# Tuning an antibody Fv against a Streptomyces DUF6415 protein

The target is a DUF6415 family natural product biosynthesis protein from Streptomyces, or possibly one domain of it: MPFFPHTGNTGGGLTAHPRTAPPPSPSIHHLIREAADLDQRLPPIERVHALIARLYCYISVTATELESYANTLPSGNPARVRTLAAVRSARHRLAPGSGNGYISAITYTQGLARAARQLLPHHAQLPHTREHH

The starting binder is an antibody Fv with heavy and light variable domains: VH: DVQLQESGPSLVKPSQTLSLTCSVTGDSITSGLWSWIRKFPGNRLEYMGFVAVFGITDYNPSLKSRISITRDTSKNQYYLDLNSVTTEDTATYYCANLSTFYWGQGTLVTVSA VL: DIVLTQSPATLSVTPGNSVSLSCRASQSVGRSLHWYQQKSHESPRLLIKYADTLESGIPSRFSGSGSGTDFTLSINSVETEDFGMYFCQQSSDLPFTFGGGTKLEIK

Predicted complex (target, then binder):
């Protein structure tokens, strides 16, 4: 997803937002980028927790989707092995939790962003995702 | 295998807190999207929220500060508290893991004076 | 919130005929769209996950298709046990949302 679905292009800046279309939900790429910048932007803890919930949700749902696909492949298939390894690695990143402090929450969020980024190429390789371009 | 079971009162008075328990067997609640969903009269389903590892939560904005979802990993249970209920909160309440698609059987809660 | 619009609201069918149920999303949900059946006094039963993957134990007369914003649940040769409510659900963004449902009833 582009950053904001503003179809205005140039200069005017503030005219980019179309009046007839609501902005879409942020893409996973935007969530990953926002998470990566947390230690520089230092937003309120409420924003950090919102990012955690969305990244956690993305990883949980995507890991289950990838696992469901991988289990349709024969035992020993290289794609099955790679996909399940990525799923295990991503699920491992979910387990620690955010801790009780602001810095530990930022650190956890950045770890979730890395896990989400590592799942992206596996998700893009799903047959139905490729075939519907 | 994985089973989820809702428990709690079937009748709650307006302005009180609705409190439900989900007991999970066959899987650990230490990871996953352990959720509450309700079905209103008229067949409308509403996602209420989830709880996950170390108390990570998400709540539907429609419920704002009225909702709290917590867990007890030693009992393998998670809980719903919905504050200040009205008759519009009358619904069948389900617990479910929305990443693995396991659902409880549901429990009807009526809010009535 | 991502709004899921199901149509038709009610579908009357004679057993043996085939039907298609529609679910349309207000923005792309990719393939993170799931279909449930719910009969009176029961919990939702997952039929199709991730647009087109049949859940284990579900009869092959059920199938799903679509991606992005337009999704279809198809039932080939409807049987009497298929009557009930059908819901779509998206897991692409929070809050998760459900469609308003389609009631499948005997003609």
């Amino acid at each position: 997803m582009p950053f904001f679905p503003h179809t205005g292009n140039t200069g005017g800046g503030l005219t980019a937002h179309p009046r007839t279309a609501p902005p879409p939900s942020p893409s996973i790429h935007h969530l990953i980028r926002e998470a990566a910048d947390l230690d520089q932007r230092l937003p309120p803890i409420e924003r950090v927790h919102a990012l955690i919930a969305r990244l956690y949700c993305y990883i949980s749902v995507t890991a289950t989707e990838l696992e469901s696909y991988a289990n349709t492949l024969p035992s020993g298939n290289p794609a099955r092995v790679r996909t399940l390894a990525a799923v295990r690695s991503a699920r491992h990143r979910l387990a620690p939790g955010s801790g009780n402090g602001y810095i530990s929450a930022i650190t956890y969020t950045q770890g979730l962003a890395r896990a989400a980024r590592q799942l992206l190429p596996h998700h893009a390789q799903l047959p139905h995702t490729r075939e519907h371009h | 295998d994985v089973q989820l079971q809702e428990s709690g009162p079937s009748l709650v008075k307006p302005s009180q807190t609705l409190s439900l328990t989900c007991s999970v067997t066959g899987d650990s609640i230490t990871s996953g999207l352990w959720s509450w969903i309700r079905k209103f009269p008229g067949n409308r389903l509403e996602y209420m929220g989830f709880v996950a590892v170390f108390g990570i939560t998400d709540y539907n904005p429609s419920l704002k500060s009225r909702i709290s979802i917590t867990r007890d990993t030693s009992k393998n249970q998670y809980y719903l508290d919905l504050n200040s209920v009205t008759t519009e909160d009358t619904a069948t309440y389900y617990c479910a893991n929305l990443s693995t698609f396991y659902w409880g059987q549901g429990t009807l809660v009526t809010v009535s004076a | 919130d991502i709004v899921l619009t199901q149509s038709p609201a009610t579908l009357s069918v004679t057993p043996g005929n085939s039907v298609s149920l529609s679910c349309r999303a207000s923005q792309s949900v990719g393939r993170s769209l799931h279909w449930y059946q719910q009969k009176s006094h029961e919990s939702p039963r997952l039929l199709i996950k991730y647009a087109d993957t049949l859940e284990s134990g579900i009869p092959s007369r059920f199938s799903g298709s679509g991606s992005g914003t337009d999704f279809t649940l198809s039932i080939n040769s409807v049987e009497t046990e298929d009557f009930g409510m059908y819901f779509c659900q998206q897991s692409s963004d929070l809050p998760f949302t459900f469609g308003g449902g389609t009631k499948l009833e005997i003609k």

Numbering runs sequentially along each chain and follows no antibody scheme. All structures and binding outcomes here are computed, and none has been checked by experiment.

The site is mostly helical. The heavy-chain loops gather around target I52, Y56, S60 and Y108, while the light-chain loops cover target R54, C57, V61 and E65 and reach out to S25 and H128. Each trial makes one swap in the reference, meaning the best design so far, which at first is the starting Fv.

## CDR-L3 and CDR-H3 against the helix

Trial 1 makes the light-chain swap S91I, and predicted binding deteriorates relative to the reference. Both serine and isoleucine rest against target V61, so the larger side chain finds no new partner. Meanwhile, the backbone of heavy-chain S99 loses its hydrogen bond to target T64. The extra bulk may disturb how the loops sit on the helix, and the serine is kept.

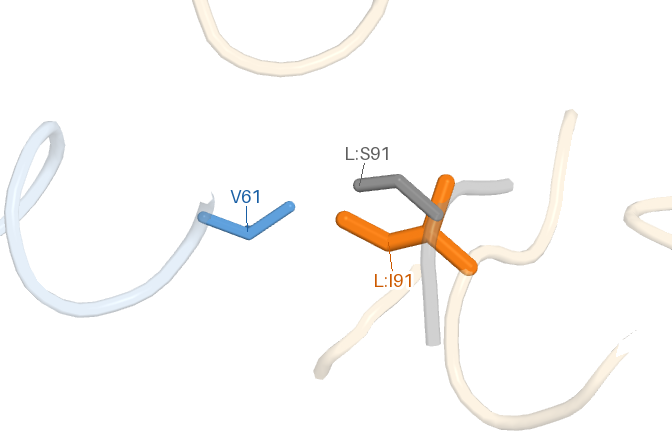
Light-chain S91I beside target V61, with the old side chain in gray, the new one in orange and the target in blue. Only one of the repeated predictions is pictured each time, with dashes for its possible hydrogen bonds; the text counts only contacts that most of the models share.

Trial 2 changes the binder by heavy-chain S99A, with no net effect on modelled binding. Alanine preserves this CDR-H3 position's contact with target S60, although the backbone hydrogen bond to target T64 disappears. That bond seems dispensable, so its loss alone is unlikely to explain the previous trial. A tie leaves the reference as it is.

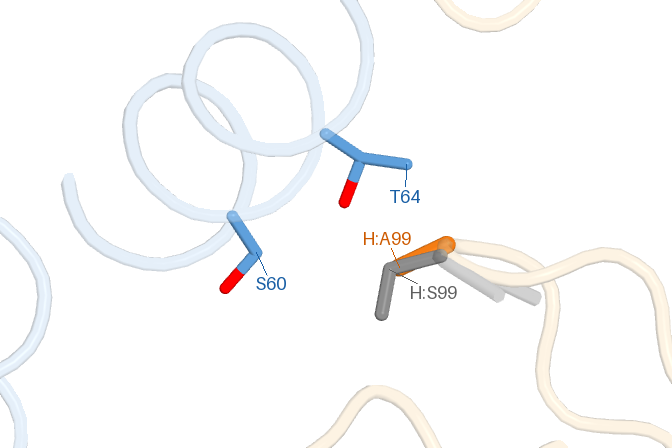
Heavy-chain S99A with target S60 and T64.

## CDR-H2, CDR-L2 and the rim

In trial 3, modelling suggests that heavy-chain F50K costs the binder a great deal of affinity. The CDR-H2 phenylalanine only grazes target A53, yet with lysine the binder cannot be placed reliably on the target. So faint a contact does not explain the loss. Perhaps the ring supports neighbouring loops in a spot too enclosed for a charge. The swap is discarded.

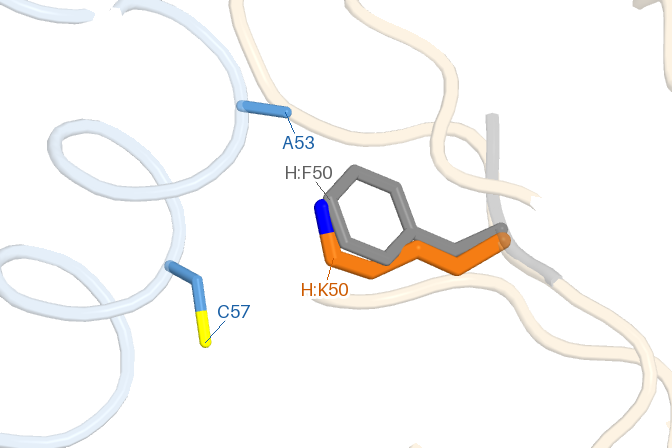
Heavy-chain F50K laid onto the reference pose, near target A53 and C57.

With light-chain Y50D, trial 4 likely ranks below the reference as a binder. This CDR-L2 tyrosine lies against target E65 and hydrogen bonds to the backbone of target V61 and E65. Aspartate still touches E65, but gives up those bonds and sets one negative charge beside another. Contacts also move in CDR-H2, where heavy-chain V53 and F54 pick up target Y108. Either repulsion or the missing bonds could be responsible, and the tyrosine stays.

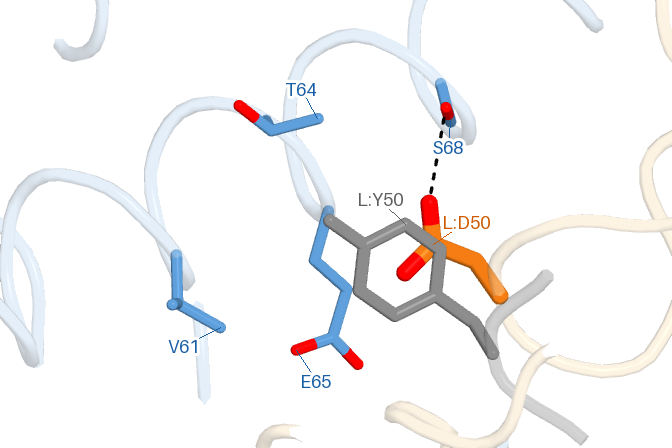
Light-chain Y50D among target V61, T64, E65 and S68.

Trial 5 introduces light-chain Y50N, and predicted binding remains about the same. Asparagine loses the same hydrogen bonds as aspartate and likewise touches target E65, but it is neutral. Because the two are so close in size, the comparison points to charge repulsion as aspartate's problem. The reference keeps its tyrosine.

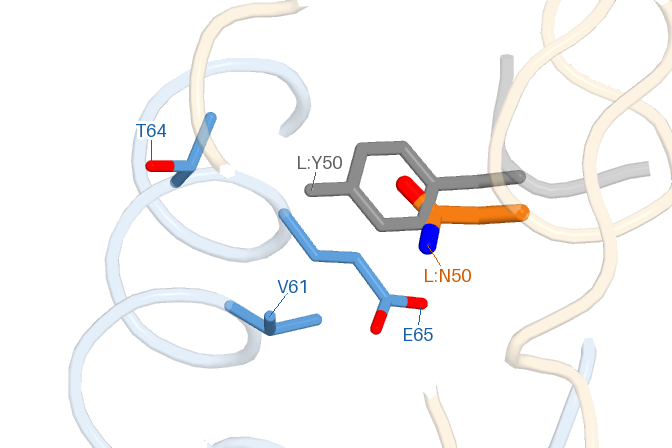
Light-chain Y50N with target V61, T64 and E65.

The swap in trial 6 is light-chain Q27Y, and little change in binding is expected to follow. At the rim of the site, the CDR-L1 glutamine touches target P24 and S25 and hydrogen bonds to the side chain and backbone of S25. Tyrosine retains only the P24 contact, with small packing changes elsewhere. Bonds at a rim may be worth little because water can readily replace them. The swap is not carried forward.

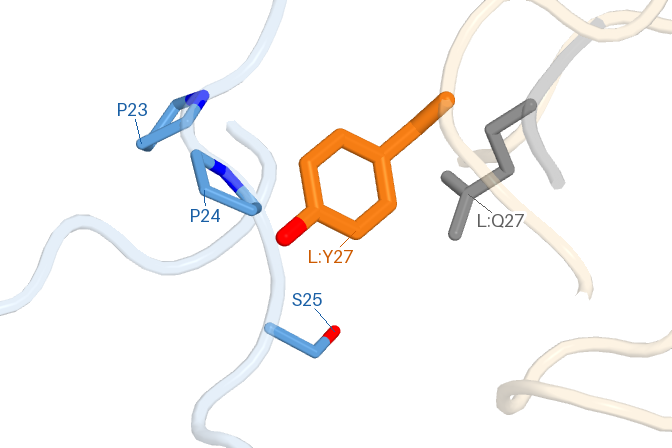
Light-chain Q27Y beside target P23, P24 and S25.

## The surfaces around target Y56 and V61

Upon heavy-chain V53E in trial 7, the binder roughly retains its modelled affinity. Valine in this CDR-H2 position contacts target Y56 and A95, whereas glutamate contacts only Y56. Heavy-chain S99 also loses its hydrogen bond to target T64, and light-chain Q27 its bond to the target S25 side chain. The position may be open enough to keep a charge in water. Valine remains in the reference.

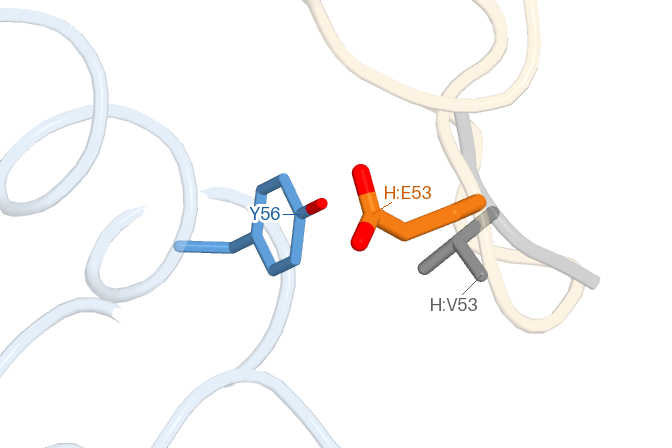
Heavy-chain V53E near target Y56, with the old binder laid onto the new pose.

With heavy-chain A52Y, trial 8 is predicted to rank far below the reference. Alanine touches only target Y56, while tyrosine reaches target I52, Y56 and Y108 and hydrogen bonds to Y108. However, the pose shifts. Despite some new contacts elsewhere, heavy-chain V53 leaves target Y56 and A95, and heavy-chain I56 also leaves Y56. The ring probably needs more room than CDR-H2 has here, gaining its contacts at the expense of the overall fit. It is not kept.

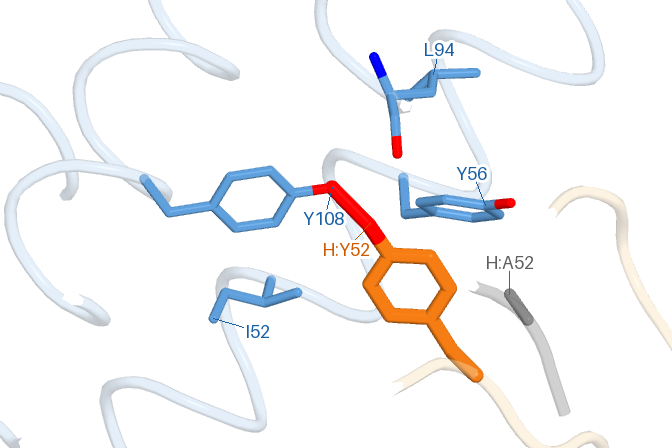
Heavy-chain A52Y among target I52, Y56, L94 and Y108.

Trial 9 tests heavy-chain V53T, and computed binding holds about level. Threonine resembles valine in shape but carries a hydroxyl. Like glutamate, it keeps the contact with target Y56 and loses A95, which suggests that A95 contributes little. A hydrogen bond from light-chain R31 to target H128 also goes without evident cost. The reference is unchanged.

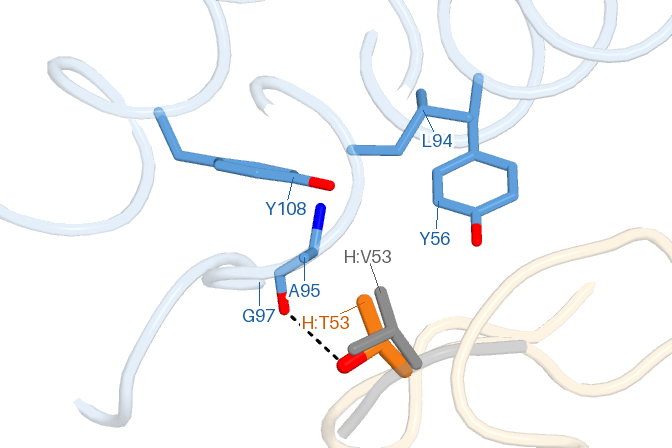
Heavy-chain V53T with target Y56, L94, A95, G97 and Y108.

Trial 10 alters the binder by light-chain S91V, and the predicted result is impaired binding. Valine hardly reaches target V61, and the pose shifts. Heavy-chain F50 meets target C57, heavy-chain V53 trades target A95 for P96 and Y108, and heavy-chain F54 and I56 lose target G97 and Y56, respectively. Valine and isoleucine are both nonpolar and branch next to the backbone, so this CDR-L3 position seems to suit the smaller, polar serine, which stays.

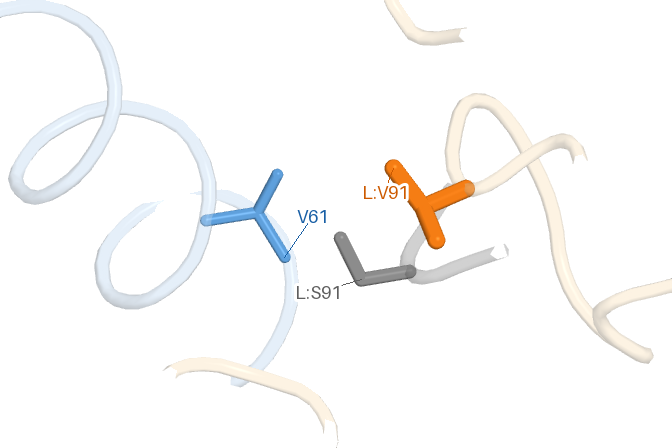
Light-chain S91V beside target V61.

In trial 11, modelling suggests that heavy-chain I56R sharply reduces affinity. The CDR-H2 isoleucine sits on a largely hydrophobic patch formed by target I52, Y56 and Y108. With arginine, no dependable arrangement of the complex emerges, so its contacts cannot be read. A long, charged side chain is plausibly a poor match for that patch, and isoleucine is retained.

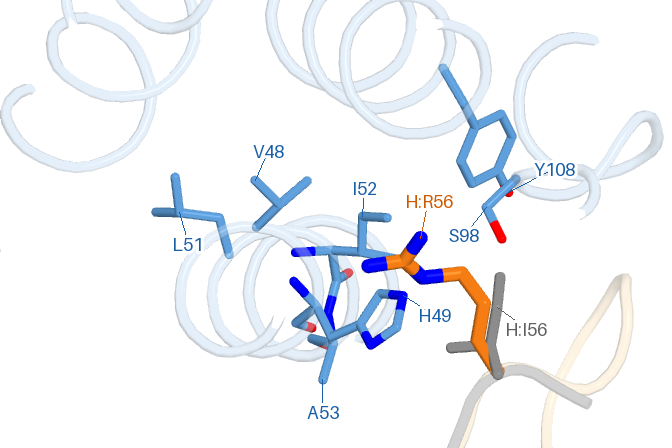
Heavy-chain I56R laid onto the reference pose, with nearby target residues including H49, I52, A53 and Y108.

## The helix at target S68 and I52

With light-chain T53I, trial 12 likely ranks above the reference as a binder. The CDR-L2 threonine has no consistent partner on the target, whereas isoleucine reaches target S68. The longer, nonpolar side chain probably extends the packed surface along the helix. The heavy-chain contacts rearrange just as they do in trial 10, where predicted binding falls, so that rearrangement alone is an unlikely source of the gain. Light-chain T53I joins the reference.

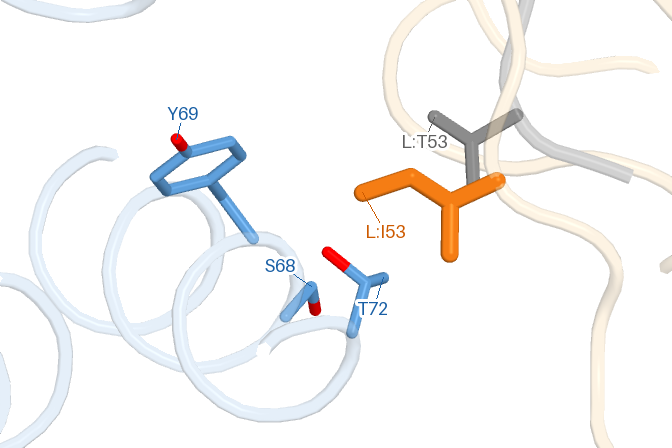
Light-chain T53I with target S68, Y69 and T72.

Trial 13 adds heavy-chain A52I, and predicted binding improves on the updated reference. The new isoleucine keeps alanine's contact with target Y56 and adds one with target I52, leaving the other contacts intact. Tyrosine at this position also reaches target I52, but displaces the binder. Although the two trials start from different references, together they suggest a hydrophobic space that fits a medium side chain better than a large ring. Heavy-chain A52I is carried forward too.

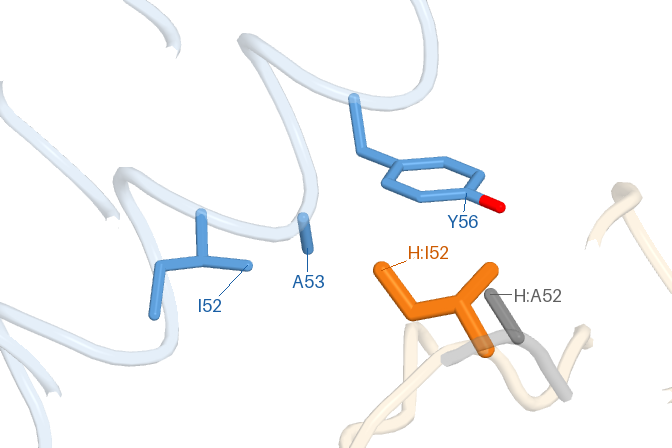
Heavy-chain A52I beside target I52, A53 and Y56.

## In and around CDR-L2 and CDR-L1

Trial 14 makes the light-chain swap E55D, with no net effect on computed binding. Neither acid holds a steady contact with the target from this CDR-L2 position. Shortening the side chain while preserving its charge probably changes little at the interface, and the reference keeps glutamate.

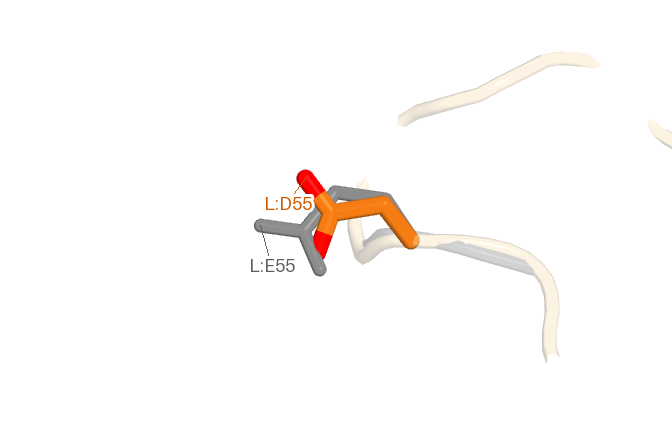
Light-chain E55D, with no target residue close enough to be drawn.

Upon light-chain Y50P in trial 15, the binder is predicted to keep about the same affinity. In the current reference, tyrosine lies against target V61, T64 and E65 and hydrogen bonds to the V61 backbone. Proline touches only E65, but its neighbours may compensate. Light-chain S32 gains a hydrogen bond to target E65, while light-chain K49 meets target T64 and bonds through its backbone to target S68. The swap is not adopted.

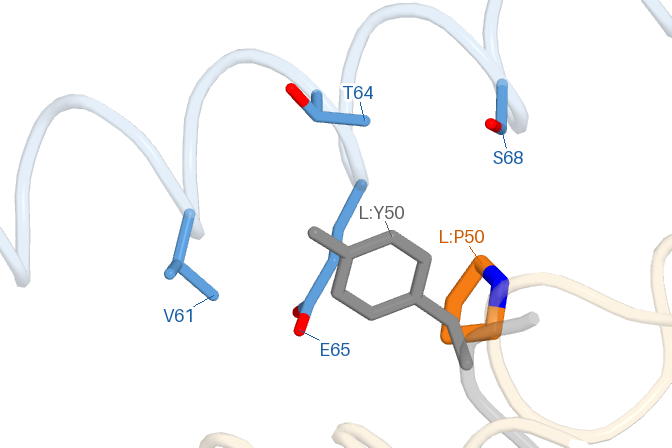
Light-chain Y50P among target V61, T64, E65 and S68.

With light-chain S32R, trial 16 is expected to rank alongside the reference. The CDR-L1 serine only brushes target V61 and E65. Arginine rests against target V61 and T62, hydrogen bonds to T62 and H123, and forms a salt bridge with E65. These added contacts do not explain a tie, though the cost of ordering a flexible side chain and stripping away its water may cancel them. Serine stays.

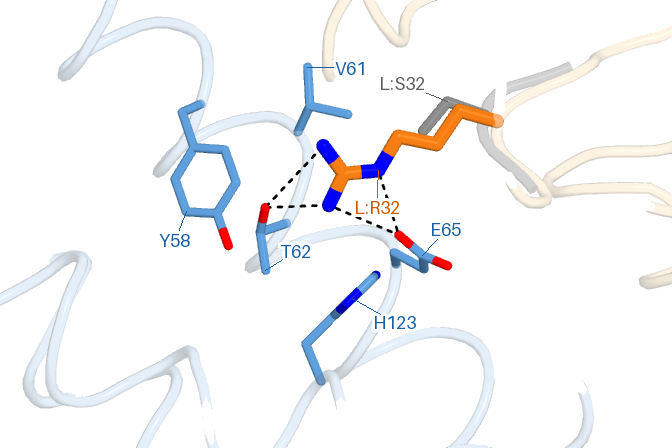
Light-chain S32R with target Y58, V61, T62, E65 and H123.

## The whole interface

The best design combines light-chain T53I + heavy-chain A52I. It is predicted to bind far better than the starting Fv, and its interface is modelled with confidence.

Its sequence is: VH: DVQLQESGPSLVKPSQTLSLTCSVTGDSITSGLWSWIRKFPGNRLEYMGFVIVFGITDYNPSLKSRISITRDTSKNQYYLDLNSVTTEDTATYYCANLSTFYWGQGTLVTVSA VL: DIVLTQSPATLSVTPGNSVSLSCRASQSVGRSLHWYQQKSHESPRLLIKYADILESGIPSRFSGSGSGTDFTLSINSVETEDFGMYFCQQSSDLPFTFGGGTKLEIK

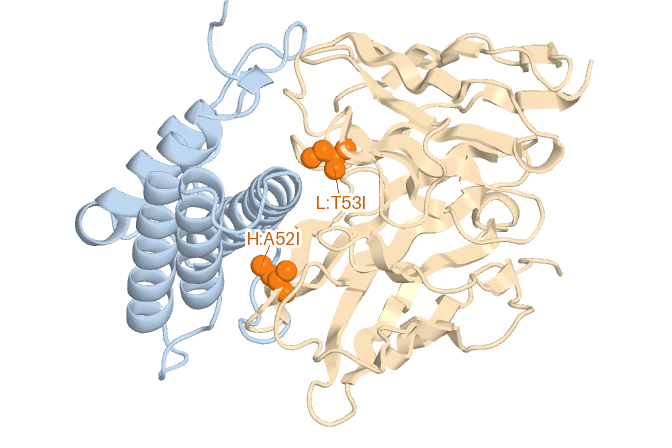
The whole final complex, with the target in pale blue, the binder in pale orange, and the side chains from light-chain T53I and heavy-chain A52I as orange spheres.

The predictions favor a hydrophobic heavy-chain surface over target I52, Y56, C57, P96 and Y108, supplied by heavy-chain L33, F50, I52, V53, F54 and I56. Heavy-chain position 52 does best with a medium aliphatic side chain, while position 53 also accepts threonine or glutamate. The swaps most strongly disfavored are all in this heavy-chain cluster: a bulky tyrosine at 52, lysine at 50 and arginine at 56.

On the light chain, the predictions favor isoleucine at 53 to reach target S68, and a small serine at 91 over branched nonpolar residues beside target V61. Light-chain position 50 tolerates quite different neutral side chains, but a negative charge there, next to target E65, is best avoided. Light-chain L94 and F96 cover target C57, and light-chain D93 pairs with target R54, although no trial tests these positions. Across this site, modelled binding gains from modest additions of nonpolar packing that fit the available space, while extra hydrogen bonds or a salt bridge do not by themselves ensure a better design.